Scientist: The target is an SRPBCC domain-containing protein from Miniimonas arenae.

Target sequence: MAHEGSDGTGDVPGGAPGSDATGSDVAEMIVAVAAPLASVRAAWTSEGMASWWWPMFGDTTYDFAPAVGRSWRIATAEGGFGARGEFLDVDEDLIVLTWWWETDEDQTEADTVTVSFALGVGETQVHVAHRARPAALADLREGWLDCLERLAAQY

Starting binder: MSERKRRLARELEELERKIEQVKAAKVKLEEYAEEEGLPPESVSGLFHFLERRLERLQRRYRRTLEEYRRS

Predicted complex (target, then binder):
Amino acid sequence: MAHEGSDGTGDVPGGAPGSDATGSDVAEMIVAVAAPLASVRAAWTSEGMASWWWPMFGDTTYDFAPAVGRSWRIATAEGGFGARGEFLDVDEDLIVLTWWWETDEDQTEADTVTVSFALGVGETQVHVAHRARPAALADLREGWLDCLERLAAQY
Amino acid sequence: MSERKRRLARELEELERKIEQVKAAKVKLEEYAEEEGLPPESVSGLFHFLERRLERLQRRYRRTLEEYRRS
């Protein structure tokens, strides 16, 4: 019966419960940043993101101040696109948000993004899980990795 | 010209502007990678996103143009 996002045959047992399913509707990316957790987490703000998110477009506006229930928006007229949403959960090591592309008429429900920060040896591991329709996942993986590599390069 | 045909003409003009905007954005992205000394792979995700967006806009332009011609 599964005709979207299923790996293997229709008789294969389902994956783990909750939001940790791999493959068919989630793009997951991990990058190591050589900096303390609080420093890396602070880069996820309007002021911080300008250097690593979409720096190639000088007119990008950043309204990104993580707080539960607050709206966010990042958009560039020069690039002709943008995204917006709401913060669902915010802690020192966690940001959960909804994501709407402002230019994607095929998107019928919000994506959900979970950003986690974990201490490692001499580094902070940043884990992004972006749940979206399967057709978008490859582009999302590439785009997030571009941004996360720029974030890591700052340190 | 009917109201519908005028509306479609305005839509075509808007699509033309968006198409040119995306083309210019692709050039800007290439210039950024060169100026920063970055390999092409480091901006490939956004480049592919812009390519897909351009394809969608061009398809919508062609459909709208066909409708305009029939109206």

Colleague: All structures and outcomes here are computed predictions, untested by experiment.

Scientist: True or false: the binder replacements Val27→Glu + Tyr32→Trp + His48→Arg change predicted binding very little.

Colleague: False; it improves, making this the incumbent, the design we build on. Trp32 covers target Pro55 and Met56 as tyrosine did, with a larger ring. Arg48 turns a hydrogen bond with target Glu142 into a salt bridge plus packing. Either could help, while Glu27 makes no lasting contact.

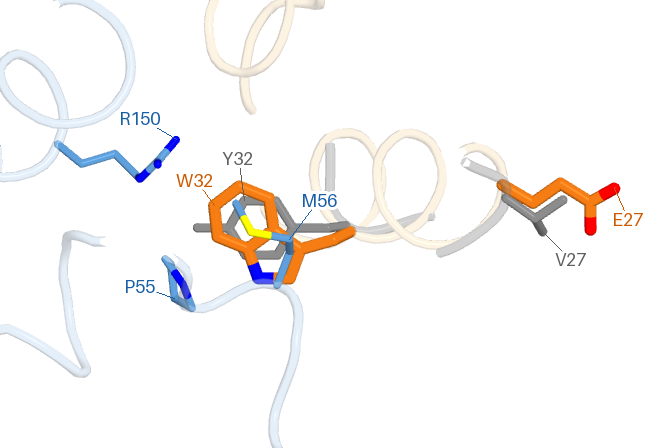
Tyr32→Trp and Val27→Glu with target Pro55, Met56 and Arg150, showing old side chains in gray, new ones in orange and target residues in blue. These views use one predicted model apiece and draw its polar contacts as dashes; only those that persist from model to model count as bonds in the text.

Scientist: Any binding penalty from Lys28→Arg + Leu46→Ile + Leu50→Gln?

Colleague: Yes, a predicted penalty. Arg28 gives up the salt bridge to target Glu78. Ile46 leaves target Phe81, and Gln50 puts a polar group against that ring. New hydrogen bonds apparently don't compensate.

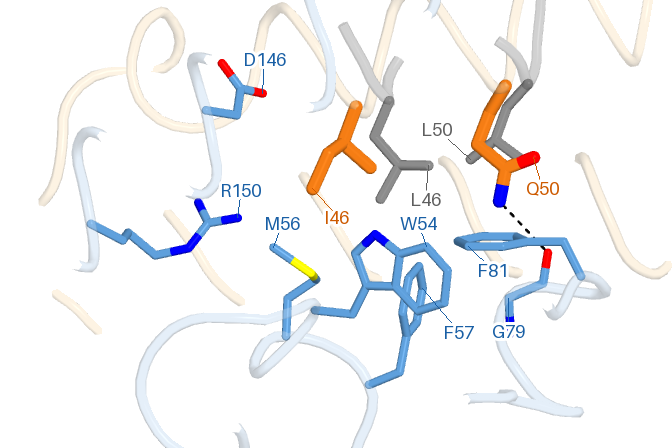
Leu46→Ile and Leu50→Gln with target Met56, Gly79, Phe81 and Asp146.

Scientist: Consider Gln21→Ile + Arg53→Val + Glu55→Gln. Does this step raise, lower or preserve binding?

Colleague: It lowers predicted binding. Isoleucine cannot reproduce Gln21's hydrogen bond to the target's Ala77 backbone, and the short Val53 scarcely reaches target Thr103. Position 55 stays off the interface.

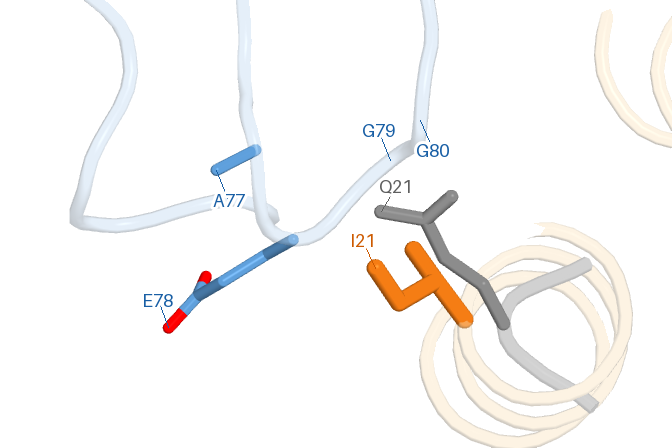
Gln21→Ile with target Ala77 through Gly80.

Scientist: Does Ala25→Arg + Ser44→Asn + Arg52→Asn + Arg56→His give better affinity than the incumbent has?

Colleague: No, far poorer predicted affinity, with no reliable bound arrangement. The incumbent's Ala25, on the first helix, nestles against target Phe57 and Gly79, where arginine may not fit. Asn52 also lacks the charge that pairs with target Asp139.

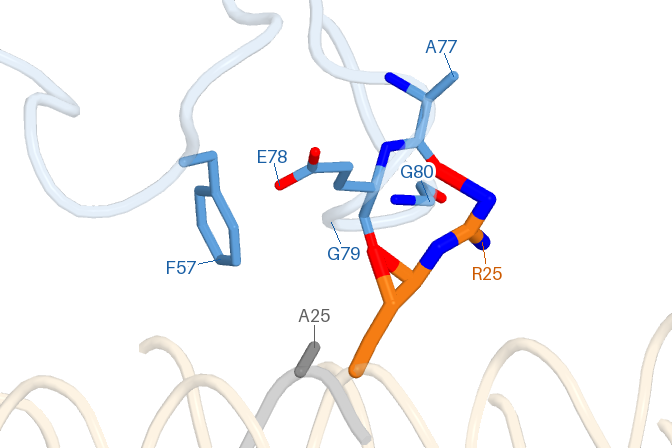
Ala25→Arg with target Phe57 and Gly79.

Scientist: True or false: Lys28→Ile + Pro40→Leu + Ser44→Gly makes little difference.

Colleague: False; predicted binding improves, and this becomes the incumbent. Ile28 loses the salt bridge but rests against target Phe57 and Glu78, suggesting that packing can serve instead. Binder Leu29 now reaches that phenylalanine too. Gly44 keeps the backbone hydrogen bond to target Asp146, and Leu40 has no stable contact.

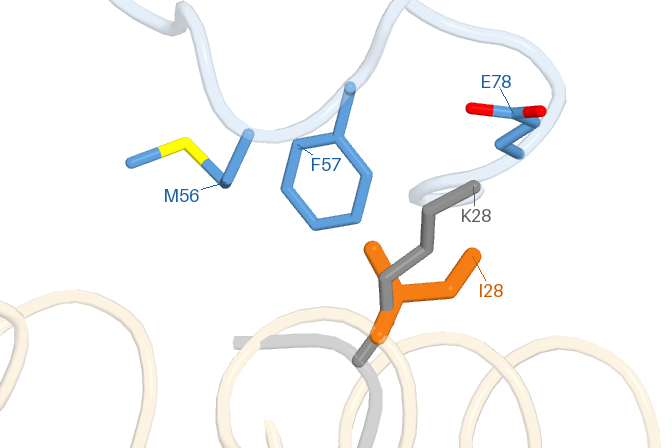
Lys28→Ile with target Met56, Phe57 and Glu78.

Scientist: Any penalty from Val43→Ile + Arg52→Lys + Arg53→Val?

Colleague: Yes, a large predicted one. Ile43 remains peripheral and Lys52 still pairs with target Asp139. The likelier cause is Val53, which loses both the hydrogen bond to the target's Gly80 backbone and the packing against its Thr103.

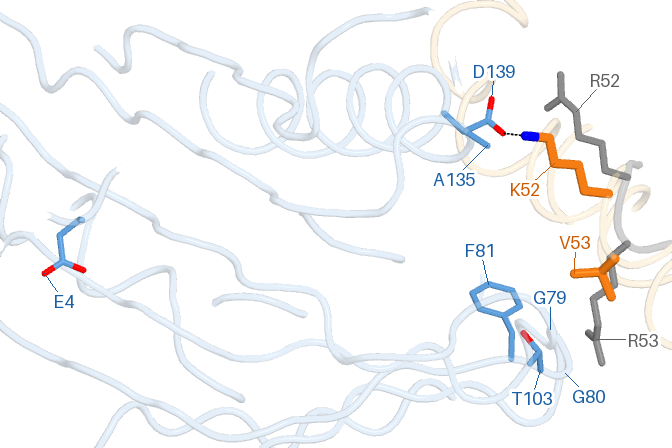
Arg52→Lys and Arg53→Val with target Gly80, Thr103 and Asp139.

Scientist: Consider Ala25→Arg + Leu29→Phe + Phe49→Gln + Arg52→Met. Does binding rise, fall or hold?

Colleague: Predicted binding falls sharply, and the binder's placement is uncertain. Crowding near target Phe57, loss of Phe49's aromatic contact with target Phe81, and loss of the charge facing target Asp139 are all plausible causes.

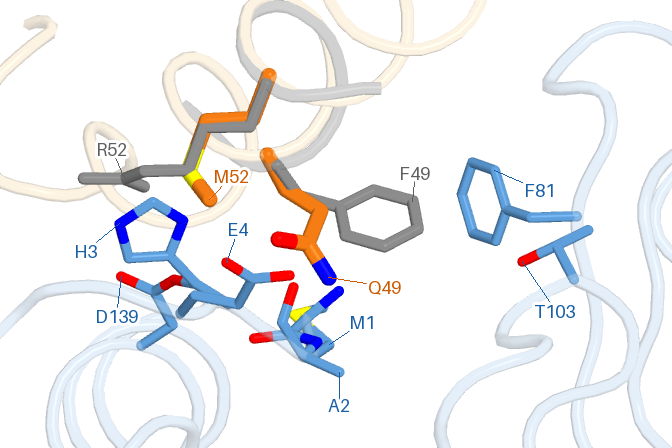
Phe49→Gln and Arg52→Met, overlaid on the earlier design's pose, with target Phe81 and Asp139.

Scientist: Does Gly44→Ser + Phe49→Lys improve on the incumbent's affinity?

Colleague: No, modelled affinity is much poorer. Ser44 keeps the backbone bond to target Asp146, while Lys49 lies against target Trp101 instead of Phe81. Earlier incumbents carry serine at 44, so I suspect the exchange of a ring for a charge in this aromatic patch.

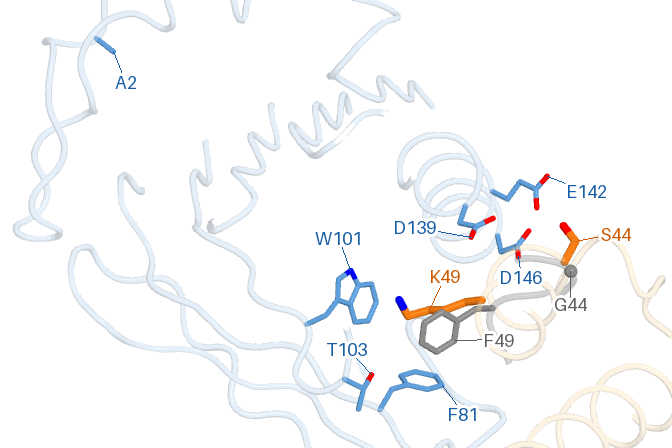
Phe49→Lys and Gly44→Ser with target Phe81, Trp101 and Asp146.

Scientist: True or false: Ala25→Tyr + Ser42→Gly + Arg48→Ile + Arg52→Phe hardly changes binding.

Colleague: False; predicted binding deteriorates greatly, and no dependable complex emerges. This step removes the arginines that pair with target Glu142 and Asp139, and again puts bulk at binder position 25. Their effects can't be separated.

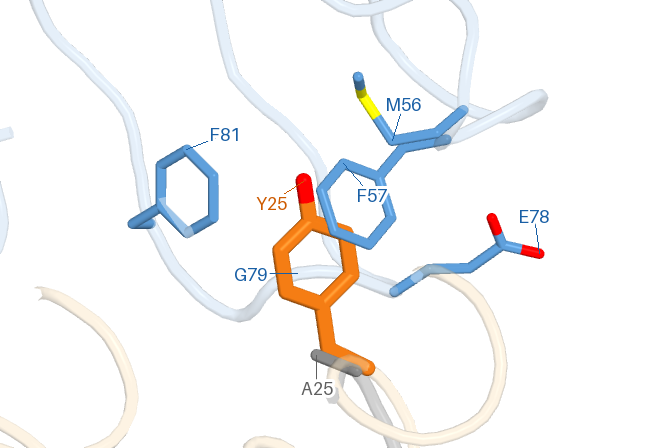
Ala25→Tyr, overlaid on the earlier design's pose, with target Phe57 and Gly79.

Scientist: Any binding cost to Glu41→Ser + Arg53→Leu?

Colleague: Yes, a predicted cost, even though Ser41 removes a negative charge near target Glu142. Leu53 still touches target Thr103 but cannot hydrogen-bond to the target's Gly80 backbone, suggesting that packing alone isn't enough there.

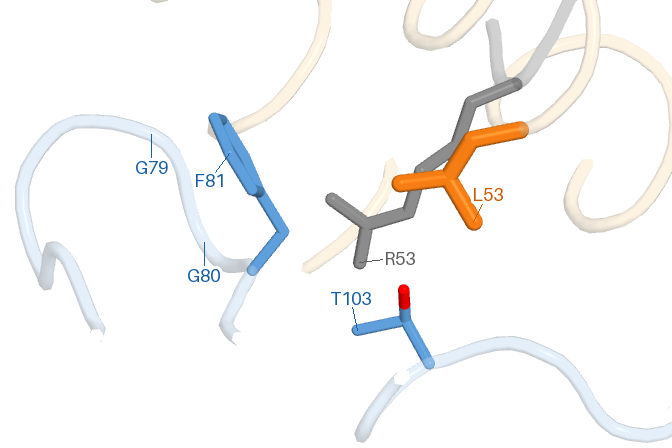
Arg53→Leu with target Gly80 and Thr103.

Scientist: Take Gln21→Tyr + Ser42→Asn + Arg52→Lys. Does it raise, lower or preserve binding?

Colleague: It lowers predicted binding substantially. Tyr21 only grazes target Glu78, losing glutamine's hold on target Ala77 and Gly80. That looks the likeliest cause, since Asn42 stays marginal and Lys52 keeps the salt bridge to target Asp139.

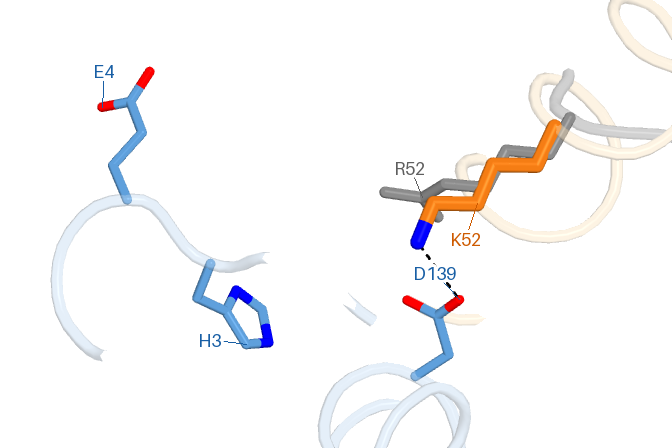
Arg52→Lys with target His3, Glu4 and Asp139.

Scientist: Does Gly45→Arg + Arg52→Ser bring better affinity?

Colleague: No, far poorer computed affinity. Arg45 finds a salt bridge with target Glu149, but the binder shifts, and its backbone bonds from positions 44 and 45 to target Asp146 disappear. Glycine probably lets the second helix approach closely. Ser52 also loses target Asp139.

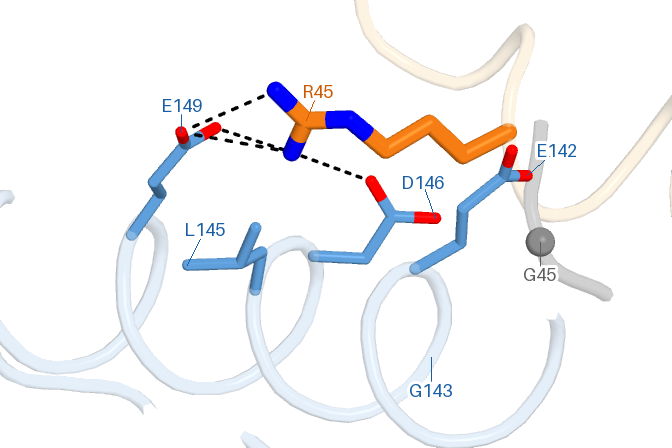
Gly45→Arg with target Glu142, Asp146 and Glu149.

Scientist: True or false: Glu13→Ala + Val22→Ala + Glu30→Lys + Arg52→His leaves binding about the same.

Colleague: False; predicted binding improves, giving a new incumbent. The contacts don't readily explain it. Positions 13, 22 and 30 have no persistent target partner, and His52 loses the salt bridge, only brushing target Asp139. Binder Ser42 does gain a backbone hydrogen bond to target Arg150.

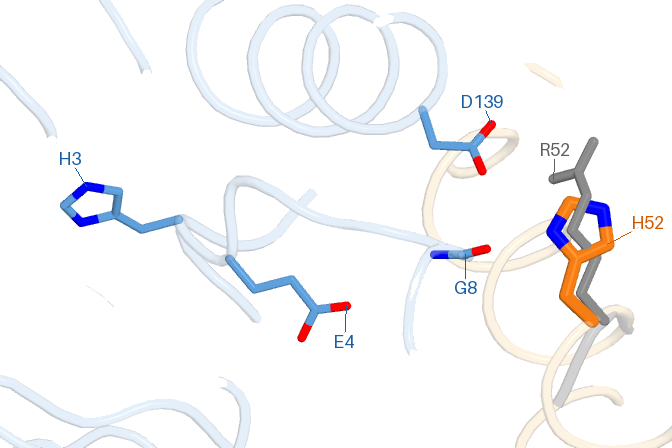
Arg52→His with target His3, Glu4 and Asp139.

Scientist: Any penalty from Leu29→Ala + Arg56→Lys?

Colleague: None; it's a predicted bonus, and both replacements carry forward. Lys56 forms a salt bridge with target Asp106, where arginine had no steady partner, and binder Leu46 gains a backbone bond to target Asp146 as Gly44 loses its own. The gains may outweigh Ala29's lost packing against target Met56 and Phe57.

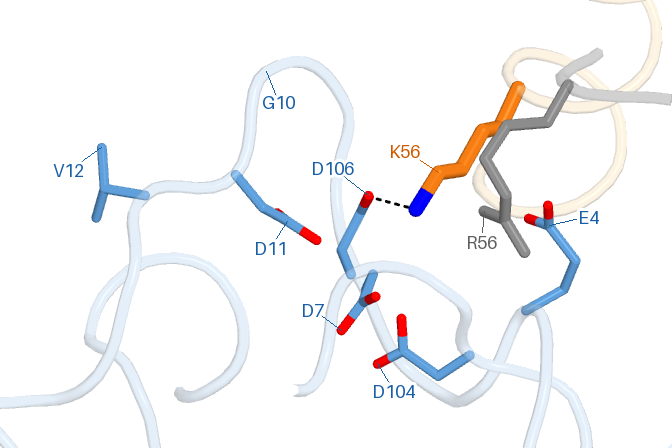
Arg56→Lys with target Asp104 and Asp106.

Scientist: Consider Gln21→Tyr + Val43→Asn. Is binding stronger, weaker or unchanged?

Colleague: Much weaker in the prediction, with no trustworthy placement. Tyrosine again displaces the glutamine that bonds to the target's Ala77 backbone, though making the lightly contacting position 43 polar may contribute.

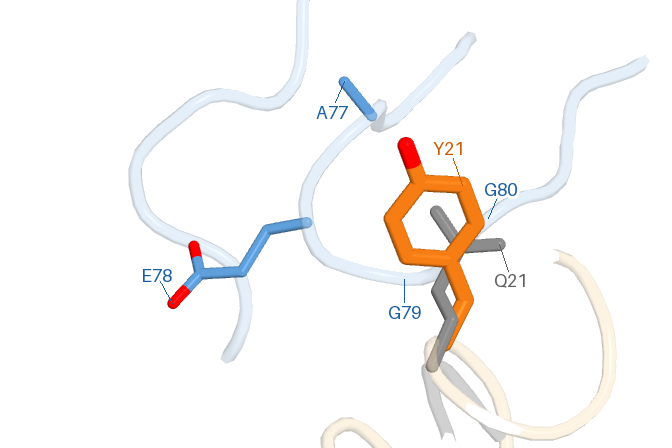
Gln21→Tyr with target Ala77 through Gly80.

Scientist: Does Trp32→Met + Arg53→Ser beat the incumbent's affinity?

Colleague: No, expected affinity is far poorer, and the bound arrangement is unclear. Methionine lacks the broad ring covering target Pro55 and Met56, and serine is probably too short for Arg53's hydrogen bonds to target Gly80 and Thr103.

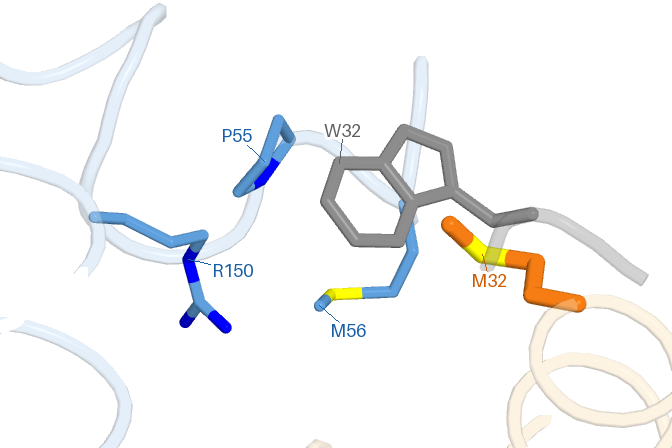
Trp32→Met with target Pro55 and Met56.

Scientist: True or false: Leu50→Asn + Lys56→Ala changes binding very little.

Colleague: False; predicted binding deteriorates severely. The polar Asn50 only skims target Phe81, where leucine sat snugly, and Ala56 loses the salt bridge to target Asp106. Either loss could matter.

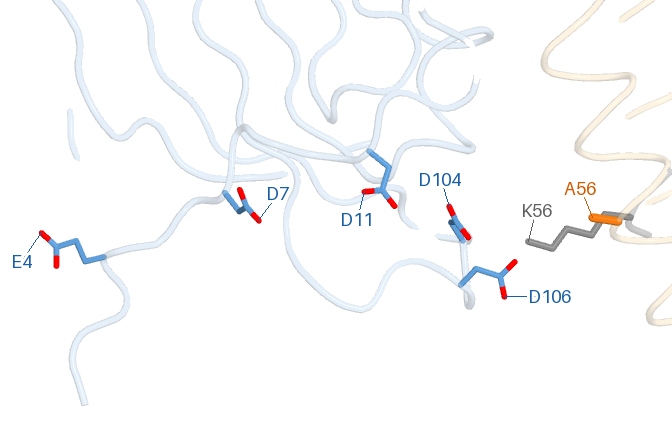
Lys56→Ala with target Asp104 and Asp106.

Scientist: Which design comes out best?

Colleague: The incumbent formed by Leu29→Ala + Arg56→Lys, which retains the replacements from the first, fifth and thirteenth steps. It is predicted to bind far better than the start, with a confidently modelled interface.

Final binder: MSERKRRLARELAELERKIEQAKAAKEIAKEWAEEEGLPLESVGGLFRFLEHRLEKLQRRYRRTLEEYRRS

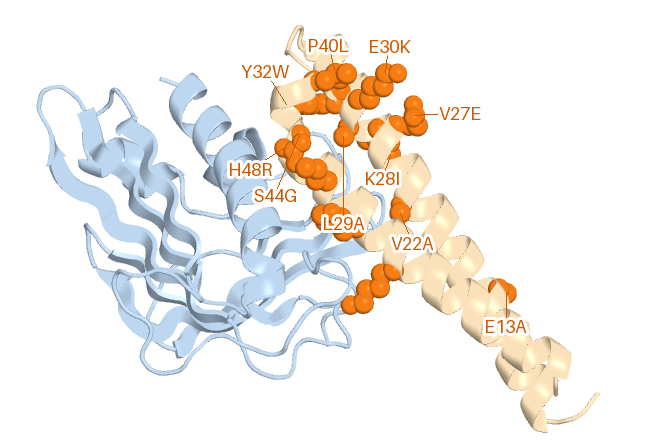
The whole final complex, with the target pale blue, the binder pale orange and side chains that differ from the start as orange spheres.

Scientist: So what does this target want from a binder?

Colleague: The predictions favor a nonpolar core with polar anchors, though replacements come in groups, so individual roles are inferred. On the binder's first helix, that means a small Ala25 and a hydrophobic Ile28 against target Phe57, and a broad Trp32 over target Pro55 and Met56. On the second, Leu46, Phe49 and Leu50 gather around target Phe81.

Around that core, binder Gln21 and Arg53 hydrogen-bond to the target backbone at Ala77 and Gly80, while the binder backbone around Gly45 meets target Asp146 and Arg150. Binder Arg48, Lys56 and Arg60 supply positive charges for target Glu142, Asp106 and Glu105, respectively. Target Asp139 seems not to need a salt bridge, since binder His52 hydrogen-bonds to it in the final design.

The predictions disfavor designs that add bulk at binder position 25 or 45, put polar side chains at 49 or 50, or give up the hydrogen bonds from 21 and 53.